Mutating a minibinder against an oxidoreductase

An exposed strand edge poses a chemical problem: its backbone groups need hydrogen-bond partners, while the greasy side chains around it need cover. This site, on a 2-oxoacid:acceptor oxidoreductase family protein from Pseudoramibacter alactolyticus, offers such an edge among helices and loops.

Target sequence: MAKAKGEETIGSPYPDRLDILCCMTESAYDTYGAQLRDGGLVVINTTLFGERKYPDNVKVLGIDTQAVTESVGNERGANLALLGAMAKGCDLIDVSNEELLLGCLNKKFKGNYECFKGGYDQAIEIK

Starting 64-residue binder: RRRIIILDVYDPYRYDDGGEEEYAPAYIIVDLDNPEAELEIEPGDEESYEAALRLYEILIELIN

Structure prediction before any mutation:
Amino acid sequence: MAKAKGEETIGSPYPDRLDILCCMTESAYDTYGAQLRDGGLVVINTTLFGERKYPDNVKVLGIDTQAVTESVGNERGANLALLGAMAKGCDLIDVSNEELLLGCLNKKFKGNYECFKGGYDQAIEIK
Amino acid sequence: RRRIIILDVYDPYRYDDGGEEEYAPAYIIVDLDNPEAELEIEPGDEESYEAALRLYEILIELIN
Repeated sequence: MAKAKGEETIGSPYPDRLDILCCMTESAYDTYGAQLRDGGLVVINTTLFGERKYPDNVKVLGIDTQAVTESVGNERGANLALLGAMAKGCDLIDVSNEELLLGCLNKKFKGNYECFKGGYDQAIEIK
Repeated sequence: RRRIIILDVYDPYRYDDGGEEEYAPAYIIVDLDNPEAELEIEPGDEESYEAALRLYEILIELIN
């Protein structure tokens, strides 16, 4: 079910059960960050985040998506770098099957795999 | 218990007009344990919505 209504989603449709939050901007964290469960994962784009504090009950990974996309030469891949960083922090995506990843990612957009891989490799824990 | 992922879909290169705040982000909200609610996209402009759909398709393919 796909839904597109801006005003109804500001108030958080999932108030108590968020497992993973991937933020390109601080606005995403400001909107949804309080809904992370204990032990949940936050992934932040350090290109657009300033220094800030995070509660003790979440794990935070950071990735400089601009550095990844500039290195690859694919400025449209920032969201894939963020997704690659997410893959480092959880077990949802099997990153060991390089042929499958290439087939999935680069058939849709050139340079997608390289941005995803860069995000995975370069993600760091934030204190 | 539901496993919920939210992905912020934002293109920093799209704001070359001086970084104005007219662009509304799109969010992908996925319930991994309930297929009927696997995609909710908050409104952004049409280009943001289409970018979110493409990223959602990638995510689903990678986690399956």

The binder's first strand pairs with the target's strand around I20 and C22, and its second helix lies against the target's helices. All structures and binding changes here are computed, not measured. Each mutant is made from, and compared with, the best binder so far, called the parent.

The binder's I4, in the first strand, touches target Y14 and L18. Is I4Q worse at binding than the parent? No, it is predicted to be equivalent, and the parent stays. Glutamine gives up Y14 but keeps L18 and the backbone hydrogen bonds to target D19 and I20, which may matter more than a greasy side chain.

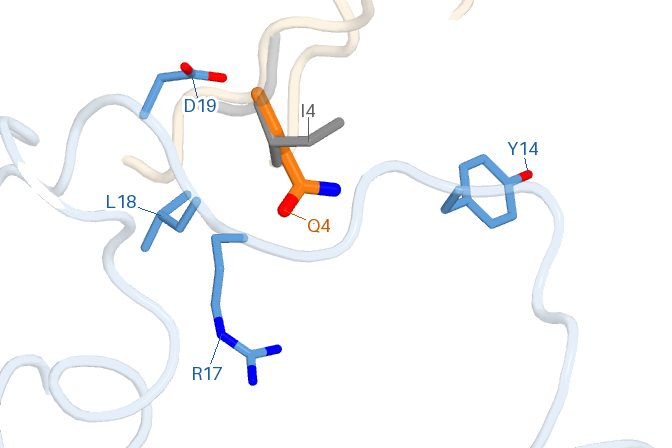
I4Q beside target Y14, L18 and D19, with the old side chain gray, the new one orange and target residues blue. Here and below, any dashes link polar atoms that lie close in one sampled model; a bond that most other predictions lack is treated as absent in the text.

Next door, the binder's I5 rests against target I20. Does I5M undermine what the parent does well? No, it builds on it in the prediction and becomes the parent. Methionine keeps I20 and also reaches target M86, probably because its longer, flexible chain extends further into this hydrophobic patch.

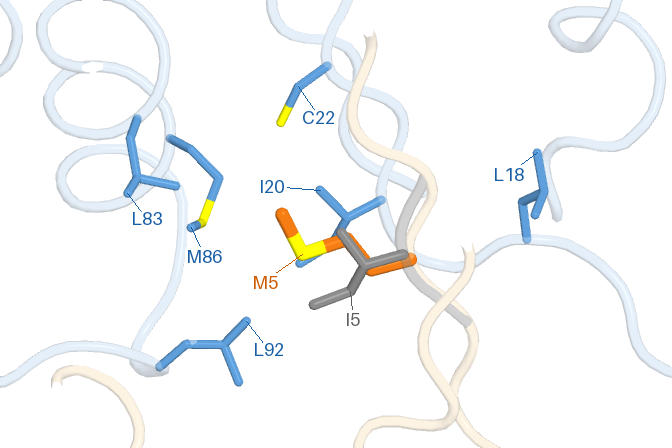
I5M with target I20, L83 and M86.

In the second helix, the binder's L59 grazes target L83. Which way does L59V shift affinity? Neither way; predicted affinity is unchanged, and leucine stays. Valine settles against L83, but exchanging these hydrophobic side chains seems to matter little.

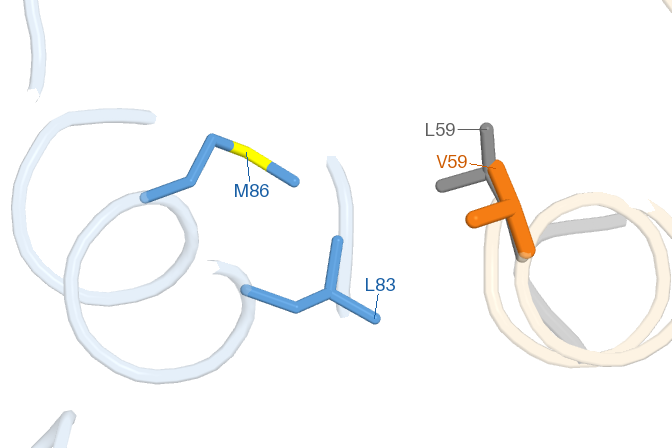
L59V with target L83 and M86.

The binder's E50, in the same helix, has no lasting target contact. Would I regret ordering E50R? Not really; modelled binding is unchanged, and the parent stays. Arginine finds no partner either, which likely explains why the charge reversal goes unnoticed.

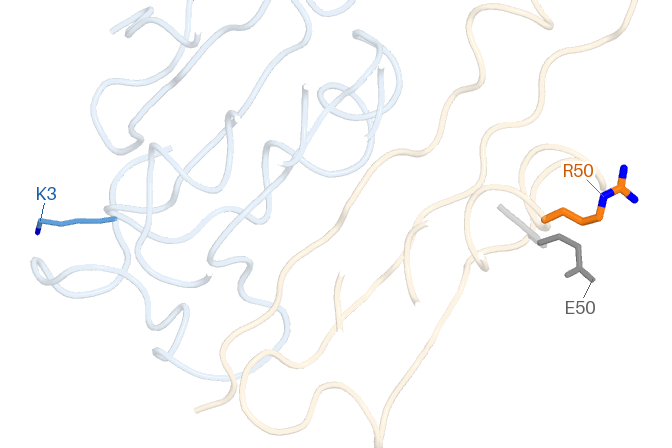
E50R with target K3.

On the first strand, the binder's I6 touches target L18, L21 and Y32, while D8 hydrogen-bonds to target C22, M24 and T25. Its loop residue E38 and third-strand L39 make no lasting contact. Is I6V/D8N/E38V/L39F worse at binding than the parent? No, it is predicted to be better, and all four mutations carry forward. V6 keeps the same neighbours, and N8 loses the bond to T25's side chain. V38 meets target E8 and I10, while F39 lies against target K5 and G6 and pairs with G6's backbone. Engaging the target's N-terminal loop may explain the gain, though no single mutation can be credited.

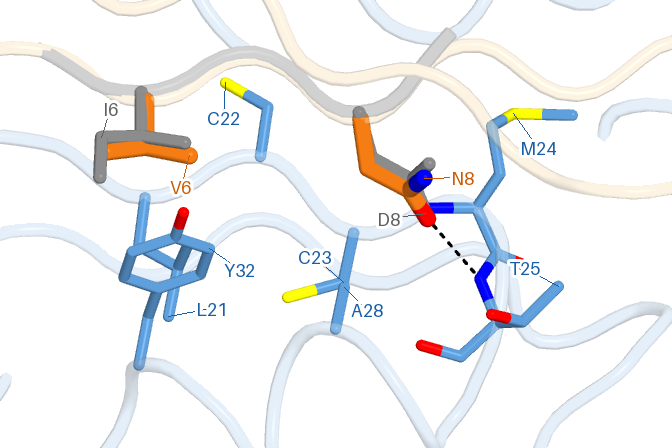
D8N and I6V with target L21, C22, M24, T25 and Y32.

The binder's I4 now sits against target I10 and L18. Does I4Y undermine what the parent does well? Yes, predicted binding falls, so isoleucine stays. Tyrosine trades L18 for target P15, and binder I29 loses target I10. Since an earlier parent tolerated glutamine, the trouble is probably the ring's bulk.

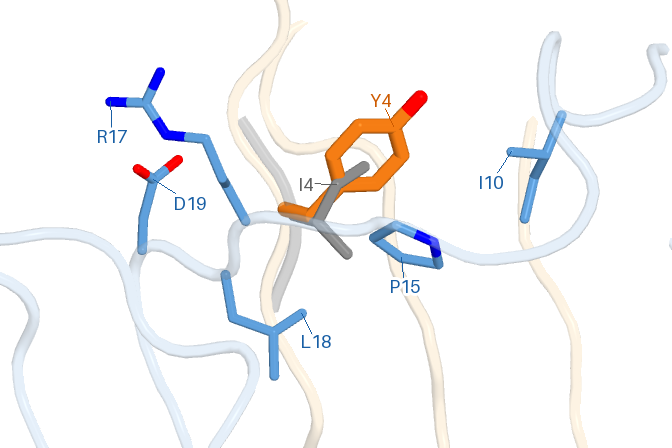
I4Y with target I10, P15 and L18.

The binder's loop residue Y10 touches target M24, T25 and L48, and its first-helix P12 touches target A78. Its I41 (third strand) and Y49 (second helix) both contact target A4. Which way does Y10W/P12R/I41T/Y49Q shift affinity? Neither way, by prediction, so the parent stays. W10 only brushes the target, and the other three let go. Binder L7 gains target L83 and V9 bonds to target N79, which may compensate.

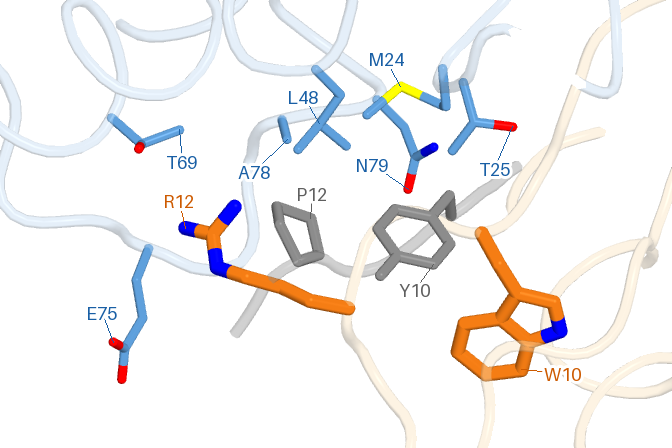
Y10W and P12R with target M24, T25, L48 and A78.

At the start of the first strand, the binder's R3 lies against target D19. Would I regret ordering R3N? Probably; modelled binding gets worse, and arginine stays. Asparagine still touches D19, so the cost may come from removing a positive charge near that acid, although no salt bridge is seen.

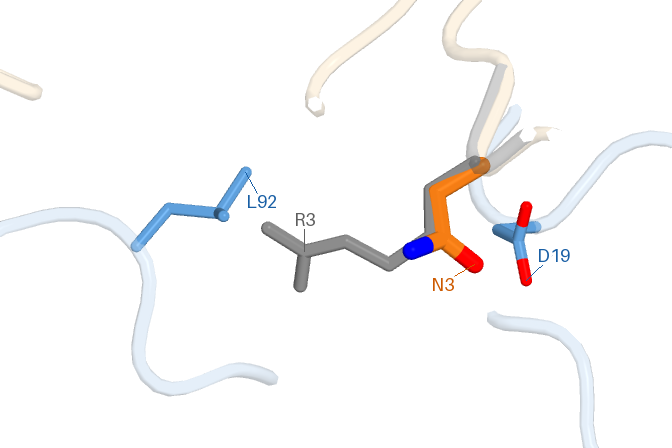
R3N with target D19 and L92.

The binder's E57, in the second helix, forms a salt bridge with target K108. Is E57W worse at binding than the parent? Yes, it is predicted to be worse and is dropped. Tryptophan makes no lasting contact, and binder A37 and F39 lose backbone bonds to the target's N-terminal loop. The missing charge pair is the simplest explanation.

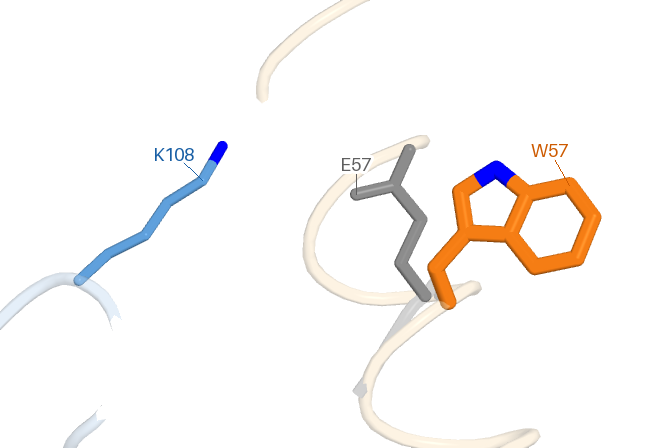
E57W with target K108.

The binder's loop residue R2 forms a salt bridge with target D16, and its second-strand D31 skims target I10. In its second helix, Y49 touches target K3 and A4, and L62 touches target I93 and C104. Does R2G/D31M/Y49Q/L62M undermine what the parent does well? Yes, predicted binding falls sharply, and the parent stays. The mutant cannot be placed reliably on the target, so contacts offer no explanation. Y49Q was tolerated in another combination, which casts suspicion on the other three.

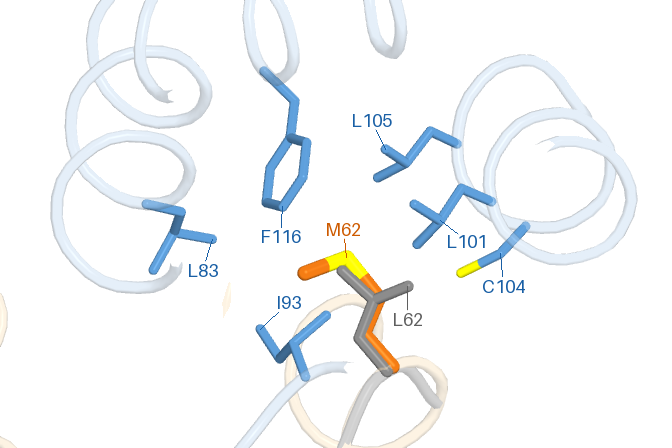
L62M with target I93, L101, C104 and L105.

The binder's V6 touches target L18, L21 and Y32, and its Y10 covers target M24, T25 and L48. In a binder loop, P43 meets target M1 and K3, while G44 grazes M1. Which way does V6Y/Y10W/P43E/G44I shift affinity? Downward; predicted affinity drops, and the parent stays. Both new rings keep the old contacts, E43 shifts to target A2, and I44 still only grazes M1. Binder Y13 loses target E75, but the contacts do not clearly explain the decline.

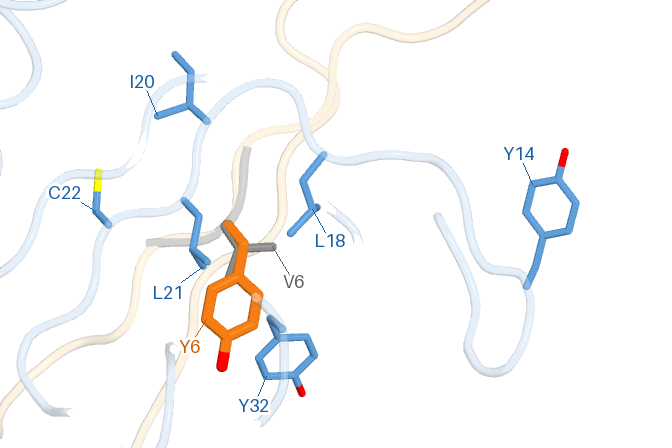
V6Y with target L18, L21 and Y32.

Ending the first strand, the binder's N8 hydrogen-bonds to the backbone of target C22, M24 and T25. Would I regret ordering N8Q? No, it improves modelled binding and becomes the parent. Glutamine keeps those bonds and adds others to the side chains of target T25 and S27. Its extra methylene probably brings the amide within reach of those hydroxyls.

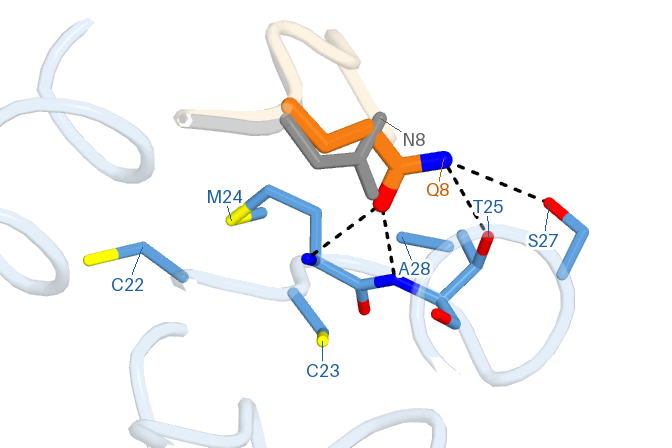
N8Q with target C22, M24, T25 and S27.

The binder's V38 rests on target E8 and I10. Is V38D worse at binding than the parent? No, it is predicted to be equivalent, and valine stays. Aspartate loses both contacts, while binder E42 gains a hydrogen bond to target Y32. Valine's contribution therefore appears small or replaceable.

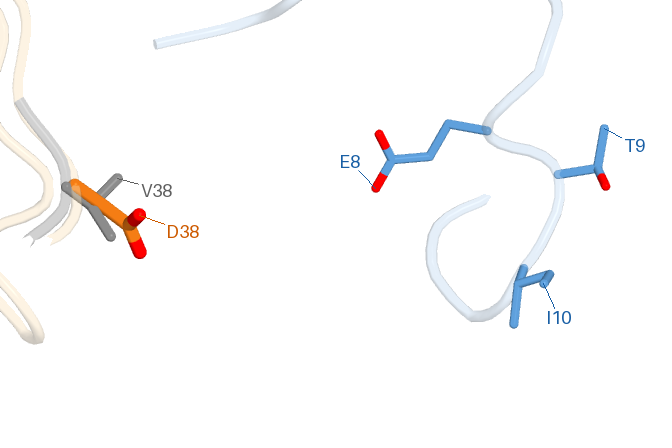
V38D with target E8, T9 and I10.

On the binder's strands, L7 touches target C22, Y27 touches target A28 and Y32, and F39 pairs with the target's N-terminal loop. Its second-helix I63 meets target L92 and I93. Does L7V/Y27H/F39A/I63W undermine what the parent does well? No, it keeps pace in the prediction, and the parent stays. V7 keeps C22, H27 keeps Y32 and W63 keeps L92, but A39 lets go. New contacts, such as binder M5 with target L92, may offset the losses.

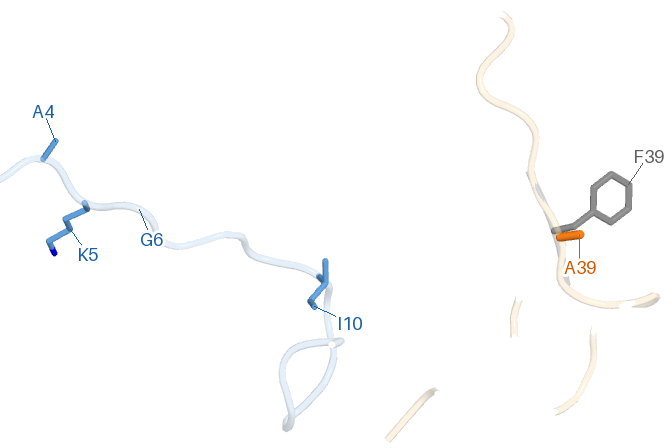
F39A with target K5, G6 and I10.

The binder's R1 sits near the like charge of target R37, and its Q8 bonds to target T25 and S27. Its F39 lies on target K5 and G6, and its L62 on target I93 and C104. Which way does R1K/Q8Y/F39I/L62W shift affinity? Steeply downward in the prediction, so the parent stays. No trustworthy bound arrangement emerges. Large rings at 8 and 62 could crowd the interface, but neither is tested alone.

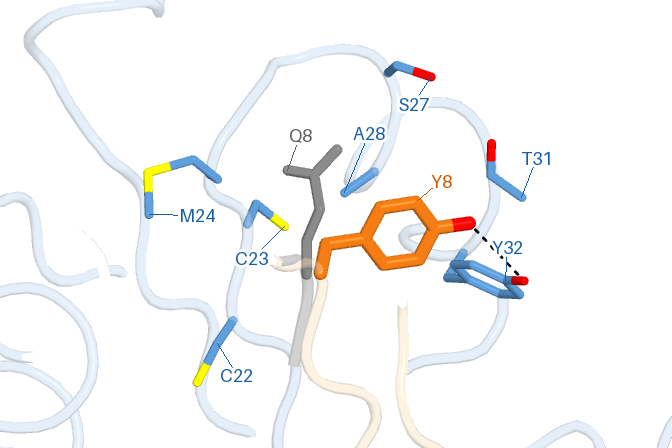
Q8Y with target M24, T25, S27 and A28.

The binder's Y10 covers target M24, T25 and L48, and its backbone bonds to target N79. Would I regret ordering Y10N? Not really; modelled binding is unchanged, and tyrosine stays. Asparagine keeps M24 and the backbone bond, suggesting that the ring is dispensable.

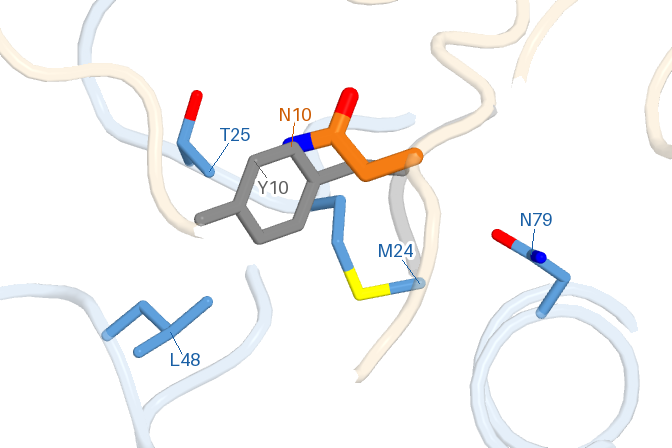
Y10N with target M24, T25, L48 and N79.

The best design is thus the N8Q mutant, which differs from the start by I5M/I6V/D8Q/E38V/L39F. Its interface is modelled with confidence, and it is predicted to bind far better than the starting binder.

Final sequence: RRRIMVLQVYDPYRYDDGGEEEYAPAYIIVDLDNPEAVFEIEPGDEESYEAALRLYEILIELIN

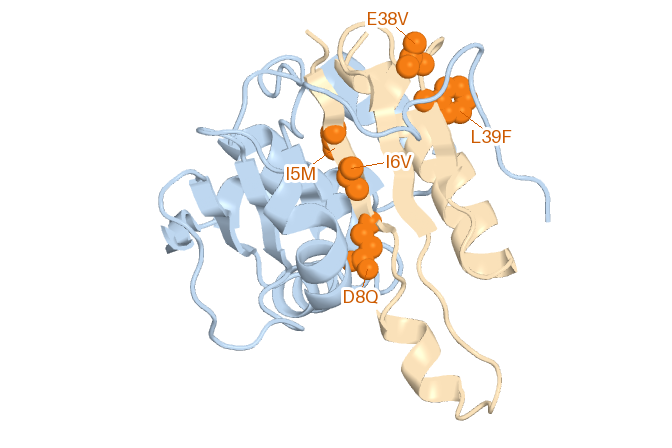
The final complex, with the target pale blue, the binder pale orange and side chains that differ from the start as orange spheres.

What does this target want from a binder? The predictions favor a strand at binder positions 4 to 8 that pairs with the target's backbone from D19 to C22. Along it they favor a side chain slimmer than tyrosine at 4, methionine at 5 to reach target M86, a compact hydrophobic residue at 6, and glutamine at 8 for target T25 and S27. They also favor arginine at binder position 3, beside target D19, and glutamate at 57, opposite target K108.

The binder's I58 and L62 cover the hydrophobic patch around target I93, C104 and L105. Both mutants that replace L62 fare far worse in prediction, so leucine is the cautious choice, although other mutations may share the blame. Binder positions 10, 38, 50 and 59 look forgiving, and individual contacts with the target's N-terminal loop seem replaceable. The predictions argue against tyrosine at 4, asparagine at 3 and tryptophan at 57, and, less certainly, against large rings at 6, 8 and 62.